# Nanobody variants against mRNA interferase RelE/StbE

The target was the mRNA interferase RelE/StbE from Gammaproteobacteria.

Target sequence: MTYELEFSEKAWKEWQKLGPTLKEQFKKKLQERLVNPHVPADRLSGLGNAYKIKLRTAGYRLVYRVVDEVLVVTVIAVGKRERGSVYQQARKR

Starting nanobody (VHH), numbered sequentially along the chain: QLQLVESGGGLVQAGGSMRLSCAASRNIELYQLGWHRQAPGKQRELVAKIGGLRINYADSVKGRFTISRDNTKNTVYLQMNSLKVEDTAVYYCAAFDSSLRERYWGQGTQVTVSS

Here is the predicted structure of the unmutated complex.
């Protein structure tokens, strides 16, 4: 039993820029998170029900928000961790 | 490409029940899944959809139809109870991949409800 996956418009644009290998790595992690999306170790402070996914390989980050009322995981930002930009974008979203 | 194949359609008397199945060619865990139908001379309409735990029904089928999914079998079901003549249509399985924003359709299966 899993949450539904959505992408915000801005996260969708960022997602489309990823190569297929990174997309597949993130999709595997998202499959696990859709079953149990509340992962305390990855919660982003000050951003409500938002959580990060890290990829081992390249410093890429994905930020998602959990909307328990409708059982949805929404990806709100995707990008490299460099200069903190992915987390800064997630906070504005 | 995701392939969807419906089965389980046929002829049934009004008041009867029928279960449709939709087999997917690969893992469906990240897909939003649904059933649509098209009656003769009408536009295709949503019947039910399931995205993970979230389920929605058309008003005309609420309380009579139940959508479910079995991700381990890559299969989506539509249990149809208390069938009415107006439920007669070709029923199509649909899947939406939010990571590609692409929708896939099955070939359809005929459901005919006789009075």
């Amino acid at each position: 039993m899993t949450y539904e996956l959505e992408f915000s418009e801005k996260a969708w644009k960022e997602w489309q820029k990823l190569g297929p290998t990174l997309k597949e790595q993130f999709k595997k992690k998202l499959q696990e998170r859709l079953v149990n999306p509340h992962v305390p170790a990855d919660r982003l402070s000050g951003l409500g029900n938002a959580y990060k996914i890290k990829l081992r390989t390249a410093g890429y980050r994905l930020v998602y928000r959990v909307v328990d009322e409708v059982l949805v995981v929404t990806v709100i930002a995707v990008g490299k961790r460099e200069r903190g930009s992915v987390y800064q974008q997630a906070r504005k979203r | 490409q995701l392939q969807l194949v419906e089965s389980g359609g046929g002829l049934v008397q009004a008041g009867g029940s029928m279960r449709l199945s939709c087999a997917a060619s690969r893992n469906i865990e990240l897909y939003q899944l649904g059933w649509h139908r098209q009656a003769p001379g009408k536009q295709r309409e949503l019947v039910a959809k399931i995205g993970g735990l979230r389920i929605n029904y058309a008003d005309s089928v609420k309380g009579r139809f139940t959508i479910s999914r079995d991700n381990t079998k890559n299969t989506v079901y539509l249990q149809m109870n208390s069938l009415k003549v107006e439920d007669t249509a070709v029923y199509y399985c649909a899947a939406f991949d939010s990571s590609l924003r692409e929708r896939y359709w099955g070939q359809g299966t005929q459901v005919t409800v006789s009075s």

All structures were computer models, and every effect on binding was predicted from them rather than measured.

## CDR3 and CDR2 position 54

L100T, in the binder's CDR3, was computed to be favorable against the starting design. Leucine had only grazed target W12, and threonine did the same, while binder R54 lost its packing against target V70. These contacts did not explain the gain, though a smaller, more polar side chain may have suited a position so little engaged. The variant became the reference, the best design so far and the base for further edits.

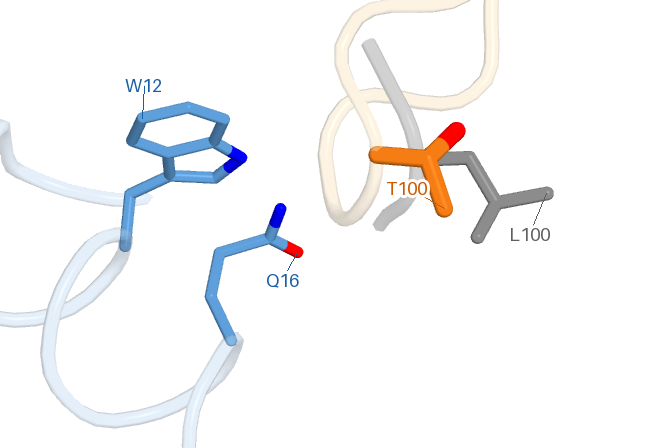
L100T beside target W12 and Q16, with the old side chain in gray, the new one in orange and target residues in blue. Each close-up shows one of several predicted models, with close polar atoms joined by dashes; only those that persist from model to model count as bonds in the text.

S98G, also in CDR3, was computed to be strongly unfavorable and was dropped. Serine had hydrogen-bonded to the backbone of target L5, a strand residue, and the glycine variant could not be placed reliably on the target. Losing the side chain may have both removed an anchor and loosened the loop.

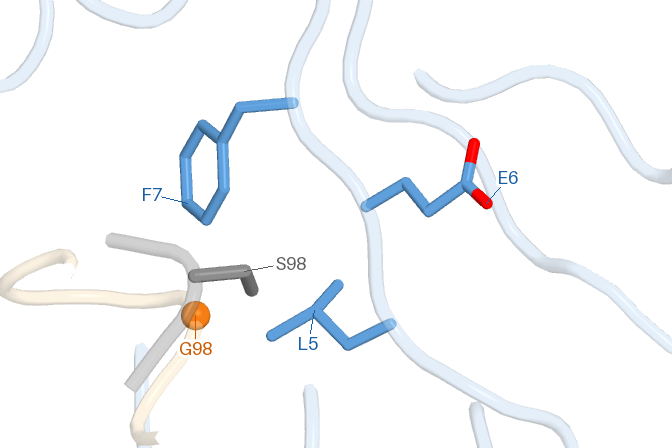
S98G with target L5, E6 and F7.

The neighboring edit S99R came out as highly unfavorable in the computation and was set aside. Serine had rested against target F7 and W15, with a hydrogen bond from its backbone to target W12. Arginine yielded no dependable model of the complex, perhaps because a long, charged side chain fitted poorly against this aromatic patch.

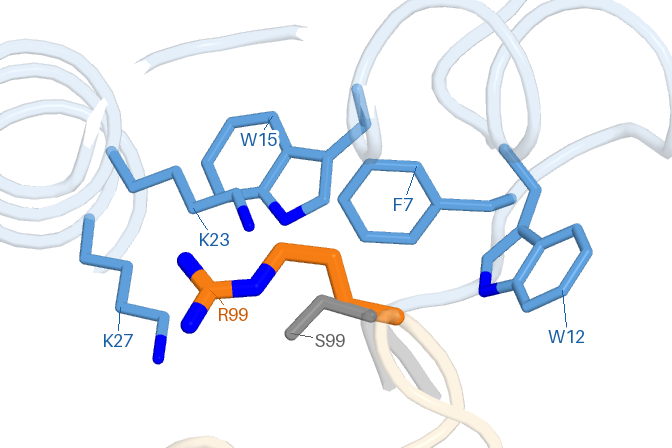
S99R laid onto the earlier design's pose, among target F7, W12, W15, K23 and K27.

In CDR2, R54Y was computed to be very unfavorable, so arginine stayed. It had formed a salt bridge with target E6, which a neutral tyrosine could not replace. The lost charge was a plausible cause, although the variant's position on the target was too uncertain to show new contacts.

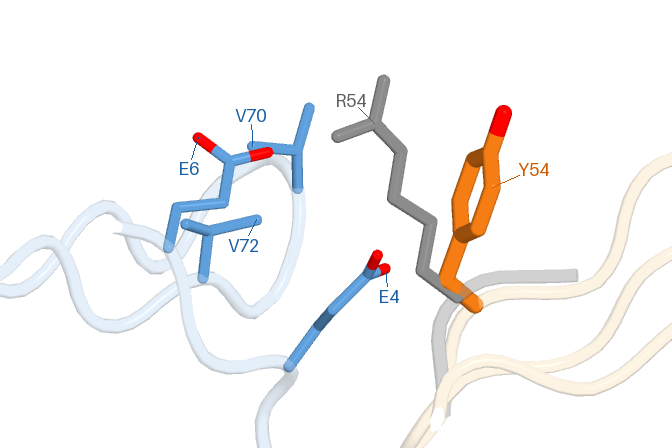
R54Y near target E4, E6, V70 and V72.

## CDR3 at target F7, W12 and W15

For S99L, the computed effect was favorable. Leucine kept serine's contacts with target F7 and W15 and also reached target K27, while the hydrogen bond from its backbone moved from target W12 to W15. Binder S98 gained packing against target L5 as well. The larger nonpolar side chain probably filled more of the space between the aromatic rings and the lysine's hydrocarbon stem. S99L joined L100T in the reference.

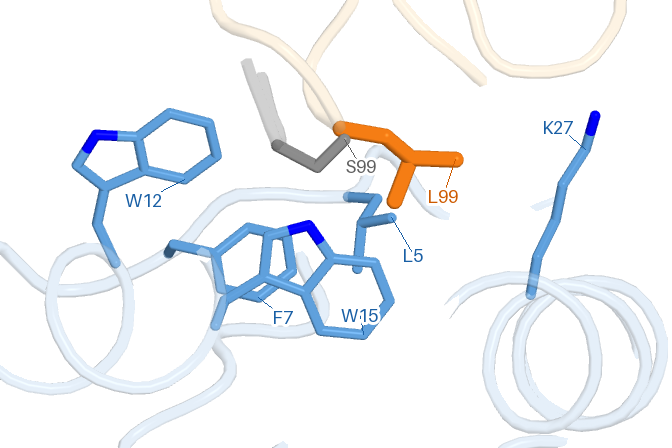
S99L among target L5, F7, W12, W15 and K27.

R101Q, farther along CDR3, was computed to be strongly unfavorable and was not kept. Arginine had hydrogen-bonded to the backbone of target F7, formed a salt bridge with target E9 and lain against target W12. No reliable complex emerged with glutamine, which was presumably unable to cover these roles because it is shorter and uncharged.

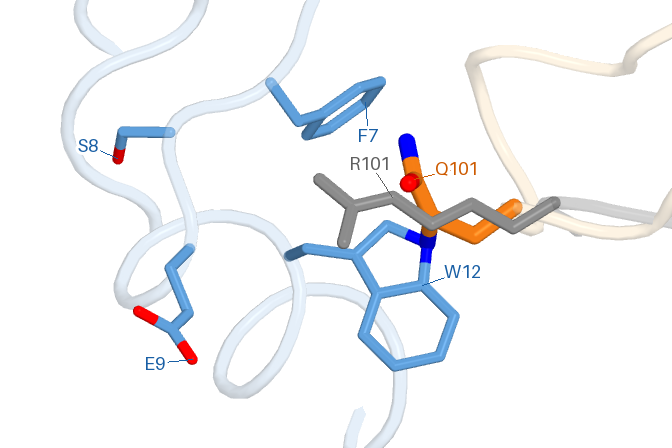
R101Q with target F7, S8, E9 and W12.

L99I had a sharply unfavorable computed effect, leaving the reference unchanged. Leucine had nestled against target F7, W15 and K27, whereas its isomer left the binding arrangement unresolved. The two are alike in size and hydrophobicity, so shape was the likely issue. Isoleucine branches next to the backbone, where it may have crowded the target or strained the loop.

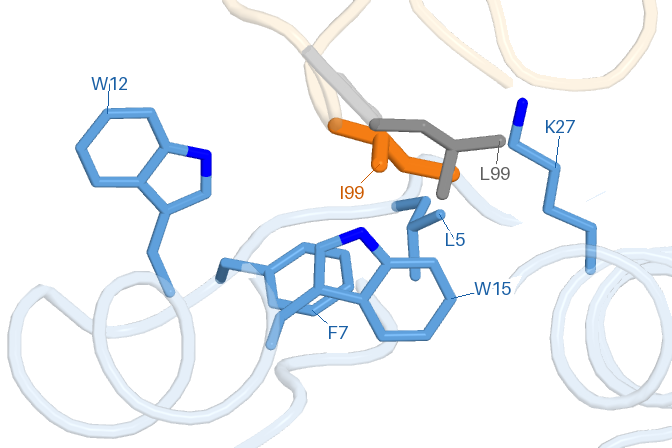
L99I among target L5, F7, W12, W15 and K27.

## CDR2 at the target's N-terminus and strands

L53R was computed to be unfavorable and was discarded. Arginine still lay against target M1 and L71, as leucine had, but the backbone-to-backbone hydrogen bond with target T2 disappeared. A charged group beside these nonpolar residues may have shifted CDR2 enough to break that pairing.

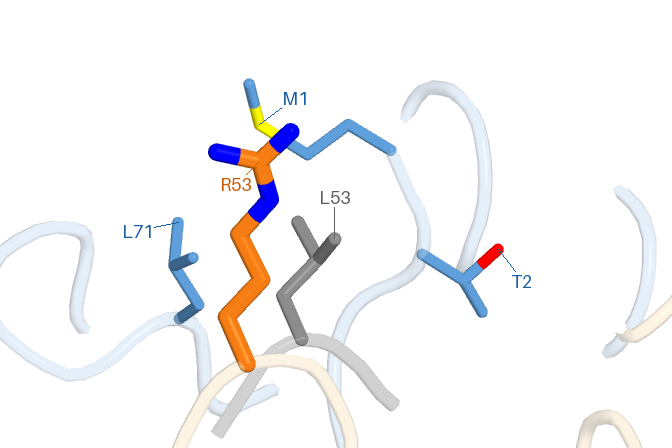
L53R beside target M1, T2 and L71.

At the same position, the computed result for L53F was unfavorable, and leucine was retained. Phenylalanine preserved the packing with target M1 and L71 and the backbone bond to target T2, and it added packing against target T2 and Y3. The contacts offered no explanation for the decline, and touching more of the target did not improve predicted binding.

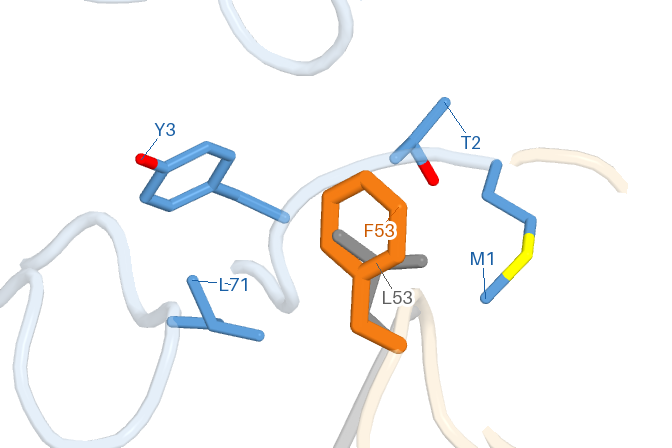
L53F beside target M1, T2, Y3 and L71.

R54T was computed to be highly unfavorable and went no further. In this reference, arginine only brushed target E4, E6, V70 and V72, whereas threonine made a hydrogen bond to the backbone of target V70. Direct contacts therefore did not account for the loss. Arginine's positive charge may have helped near the two glutamates even without a close salt bridge.

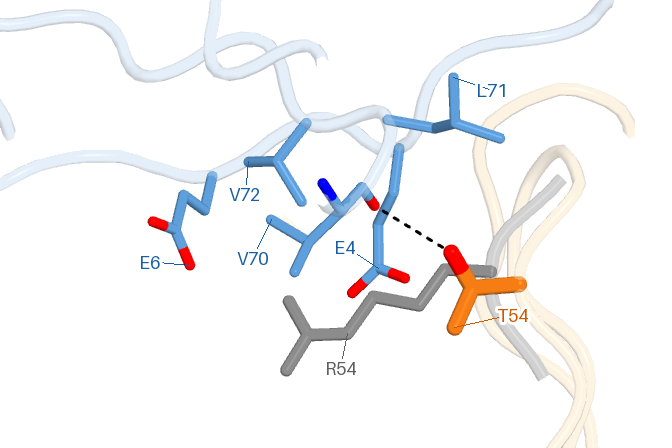
R54T near target E4, E6, V70, L71 and V72.

Computation found G51R, earlier in CDR2, strongly unfavorable, so glycine remained. It had scarcely met target E4. Arginine packed against that glutamate without forming a salt bridge, and binder L53 lost its backbone hydrogen bond with target T2. Making room for the large side chain probably displaced the loop from its pairing with the target.

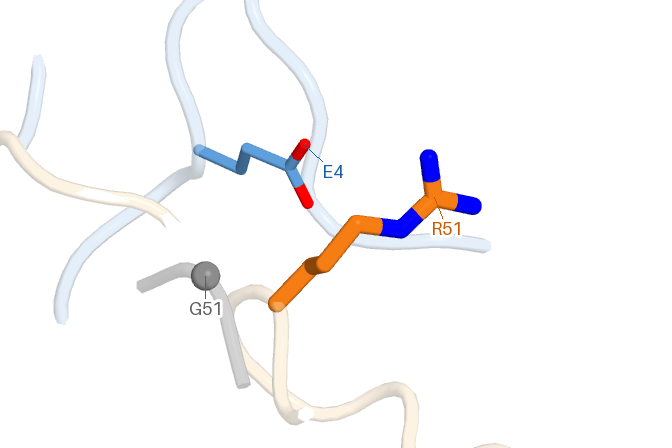
G51R next to target E4.

## CDR3 along the target's strand and helices

R101K was computed to be very unfavorable and was left out. Arginine had engaged the target's F7 backbone, E9 carboxylate and W12 ring, while the lysine variant had no trustworthy placement. Together with R101Q, this suggested that neither charge nor hydrogen bonding alone was enough. Arginine's flat guanidinium group offers both, and it also packs well against aromatic rings.

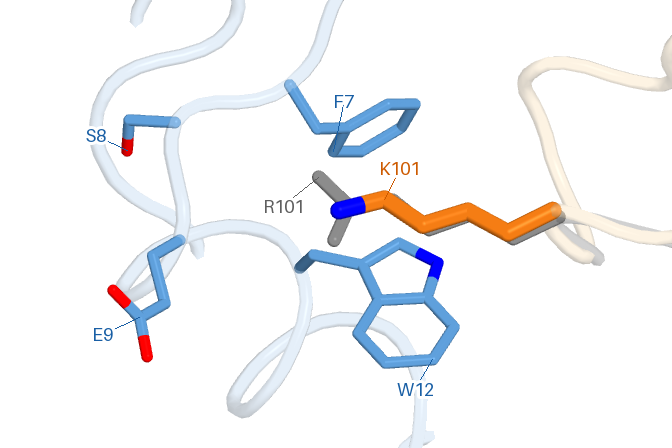
R101K with target F7, S8, E9 and W12.

S98Y was computed to be favorable. Serine had touched target L5 and hydrogen-bonded to its backbone. Tyrosine traded that bond for one with target E4 and packed against both E4 and L5, while binder Q32 gave up its own packing with target E4. The ring seemed to cover more of the strand while still supplying a polar partner. The edit was carried into the reference alongside L100T and S99L.

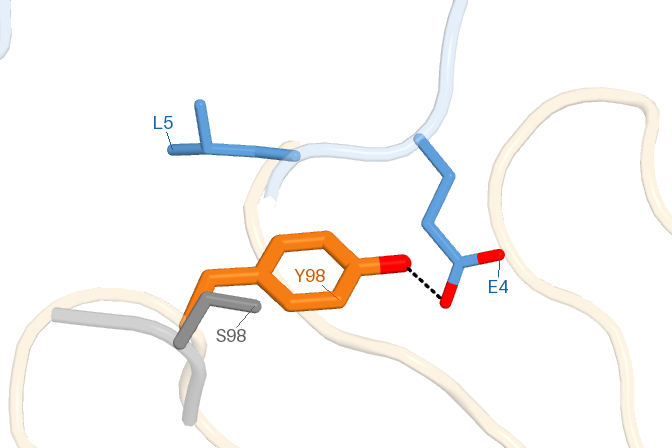
S98Y against target E4 and L5.

With L99D, the computed outcome was strongly unfavorable, and the reference stood. Leucine had packed among target F7, W15 and K27, and no credible complex was obtained with aspartate. Despite the nearby lysine, burying a carboxylate against aromatic rings probably cost more than any charge attraction could repay.

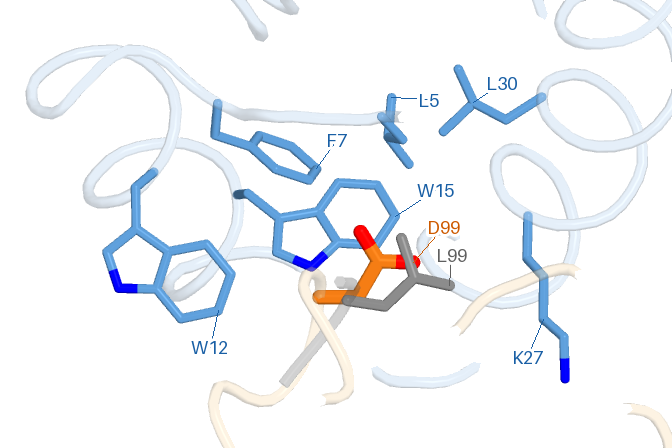
L99D laid onto the earlier design's pose, with target residues including F7, W15, K27 and L30.

L99Q was likewise computed to be highly unfavorable and was dropped. The model could not settle how this variant sat, so the fate of leucine's contacts with target F7, W15 and K27 was unknown. Because glutamine is neutral, charge could not be the only difficulty here. The site seemed to tolerate a small serine but to want anything larger to be nonpolar and suitably shaped.

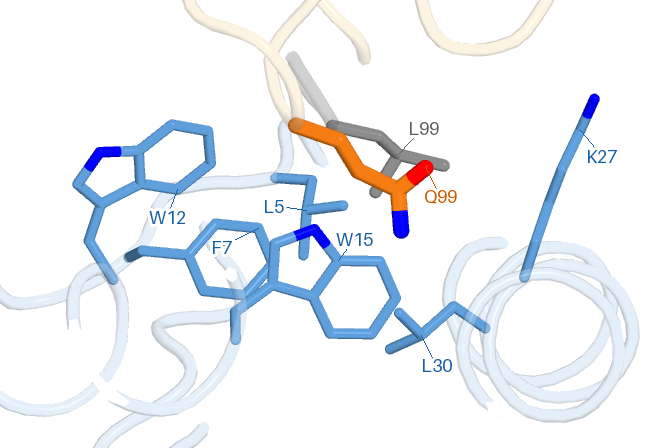
L99Q overlaid on the earlier design's pose, with target residues including F7, W12, W15 and K27.

Y98L registered as unfavorable in the computation, so tyrosine stayed. In place of tyrosine's hydrogen bond to target E4 and its packing along E4 and L5, leucine only skimmed target E4, L5, F7 and W12. Binder R101 lost its bond to the target F7 backbone, and binder R54 exchanged packing with target V70 for a salt bridge to target E6. Nonpolar bulk alone apparently could not stand in for the ring and its hydroxyl.

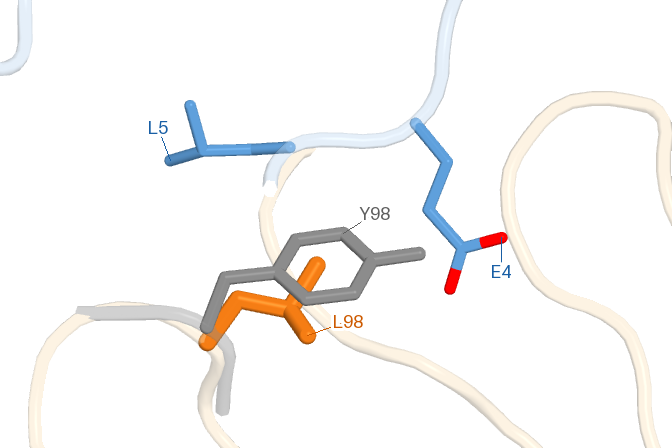
Y98L against target E4 and L5.

## CDR2 and CDR3 around target E4

G52S, in CDR2, was computed to be strongly unfavorable and was not adopted. Glycine had made only glancing contact with target T2, Y3 and E4, and the serine variant could not be positioned with confidence. Such light contacts explained little, but the loop may have needed a backbone conformation or a close approach that glycine allows.

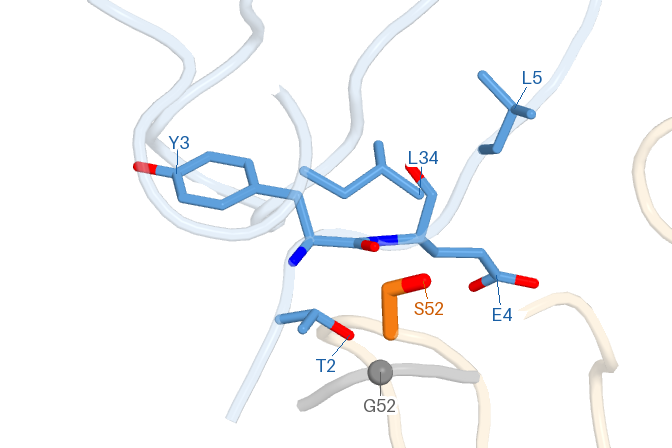
G52S laid onto the earlier design's pose, near target T2, Y3, E4, L5 and L34.

R54Y, repeated on the current reference, was again computed to be very unfavorable and was set aside. By now, arginine formed a salt bridge with target E4, hydrogen-bonded to the target V70 backbone and lay across target E4, V70, L71 and V72. Tyrosine once more gave no dependable arrangement. Arginine's partners had varied between references, which suggested that a flexible, positive side chain mattered more than any single contact.

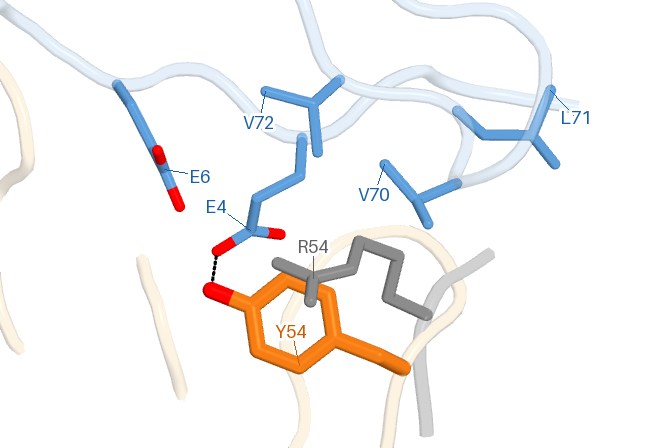
R54Y with target E4, E6, V70, L71 and V72.

In CDR3, Y98A had an unfavorable computed effect and was not kept. Alanine still touched target L5 but lost the hydrogen bond and packing with target E4. Binder Q32 gained packing with target E4 and a bond to the target L5 backbone, and binder L99 reached target L5, while binder R54 lost packing with target V70. The neighbors' new contacts apparently did not make up for the missing tyrosine.

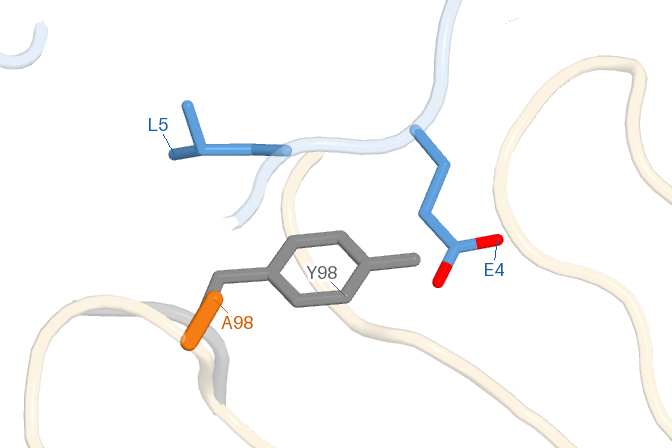
Y98A against target E4 and L5.

## The whole interface

The best design overall carried S98Y, S99L and L100T. Together, these edits were computed to be strongly favorable relative to the start, and the interface was predicted with confidence.

Final sequence: QLQLVESGGGLVQAGGSMRLSCAASRNIELYQLGWHRQAPGKQRELVAKIGGLRINYADSVKGRFTISRDNTKNTVYLQMNSLKVEDTAVYYCAAFDYLTRERYWGQGTQVTVSS

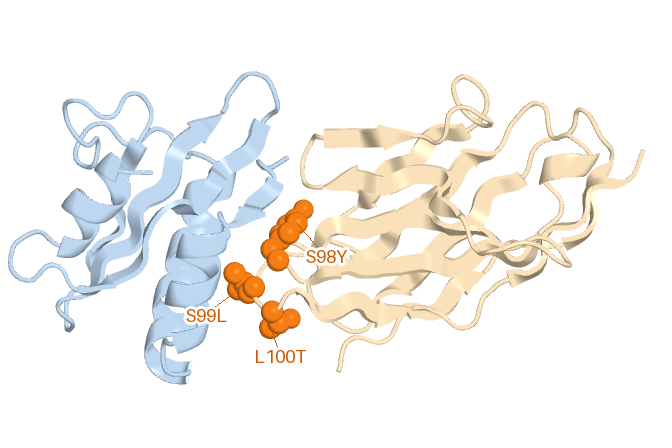
The whole final complex, with the target in pale blue, the binder in pale orange and the side chains changed by S98Y, S99L and L100T as orange spheres.

In CDR3, the predictions favored a tyrosine at 98 to cover target E4 and L5 and hydrogen-bond to the glutamate, and a leucine at 99 to fit against target F7, W15 and K27. They also favored an arginine at 101 to link the target's F7 backbone, E9 and W12. Threonine was preferred to leucine at binder position 100, for no clear structural reason.

In CDR2, they favored glycines at 51 and 52, a leucine at 53 against target M1 and L71 with its backbone paired to target T2, and an arginine at 54 near the target's acidic E4 and E6. In CDR1, L30 packed against target K27, Q31 and L34, and binder Q32 hydrogen-bonded to target E4, but neither position was varied.

By these predictions, the binder changes most worth avoiding were glycine at 98, a charged, larger polar or β-branched residue at 99, and a side chain at 51 or 52. Replacing the arginine at 54 or 101 was similarly costly, even when lysine preserved the charge at 101.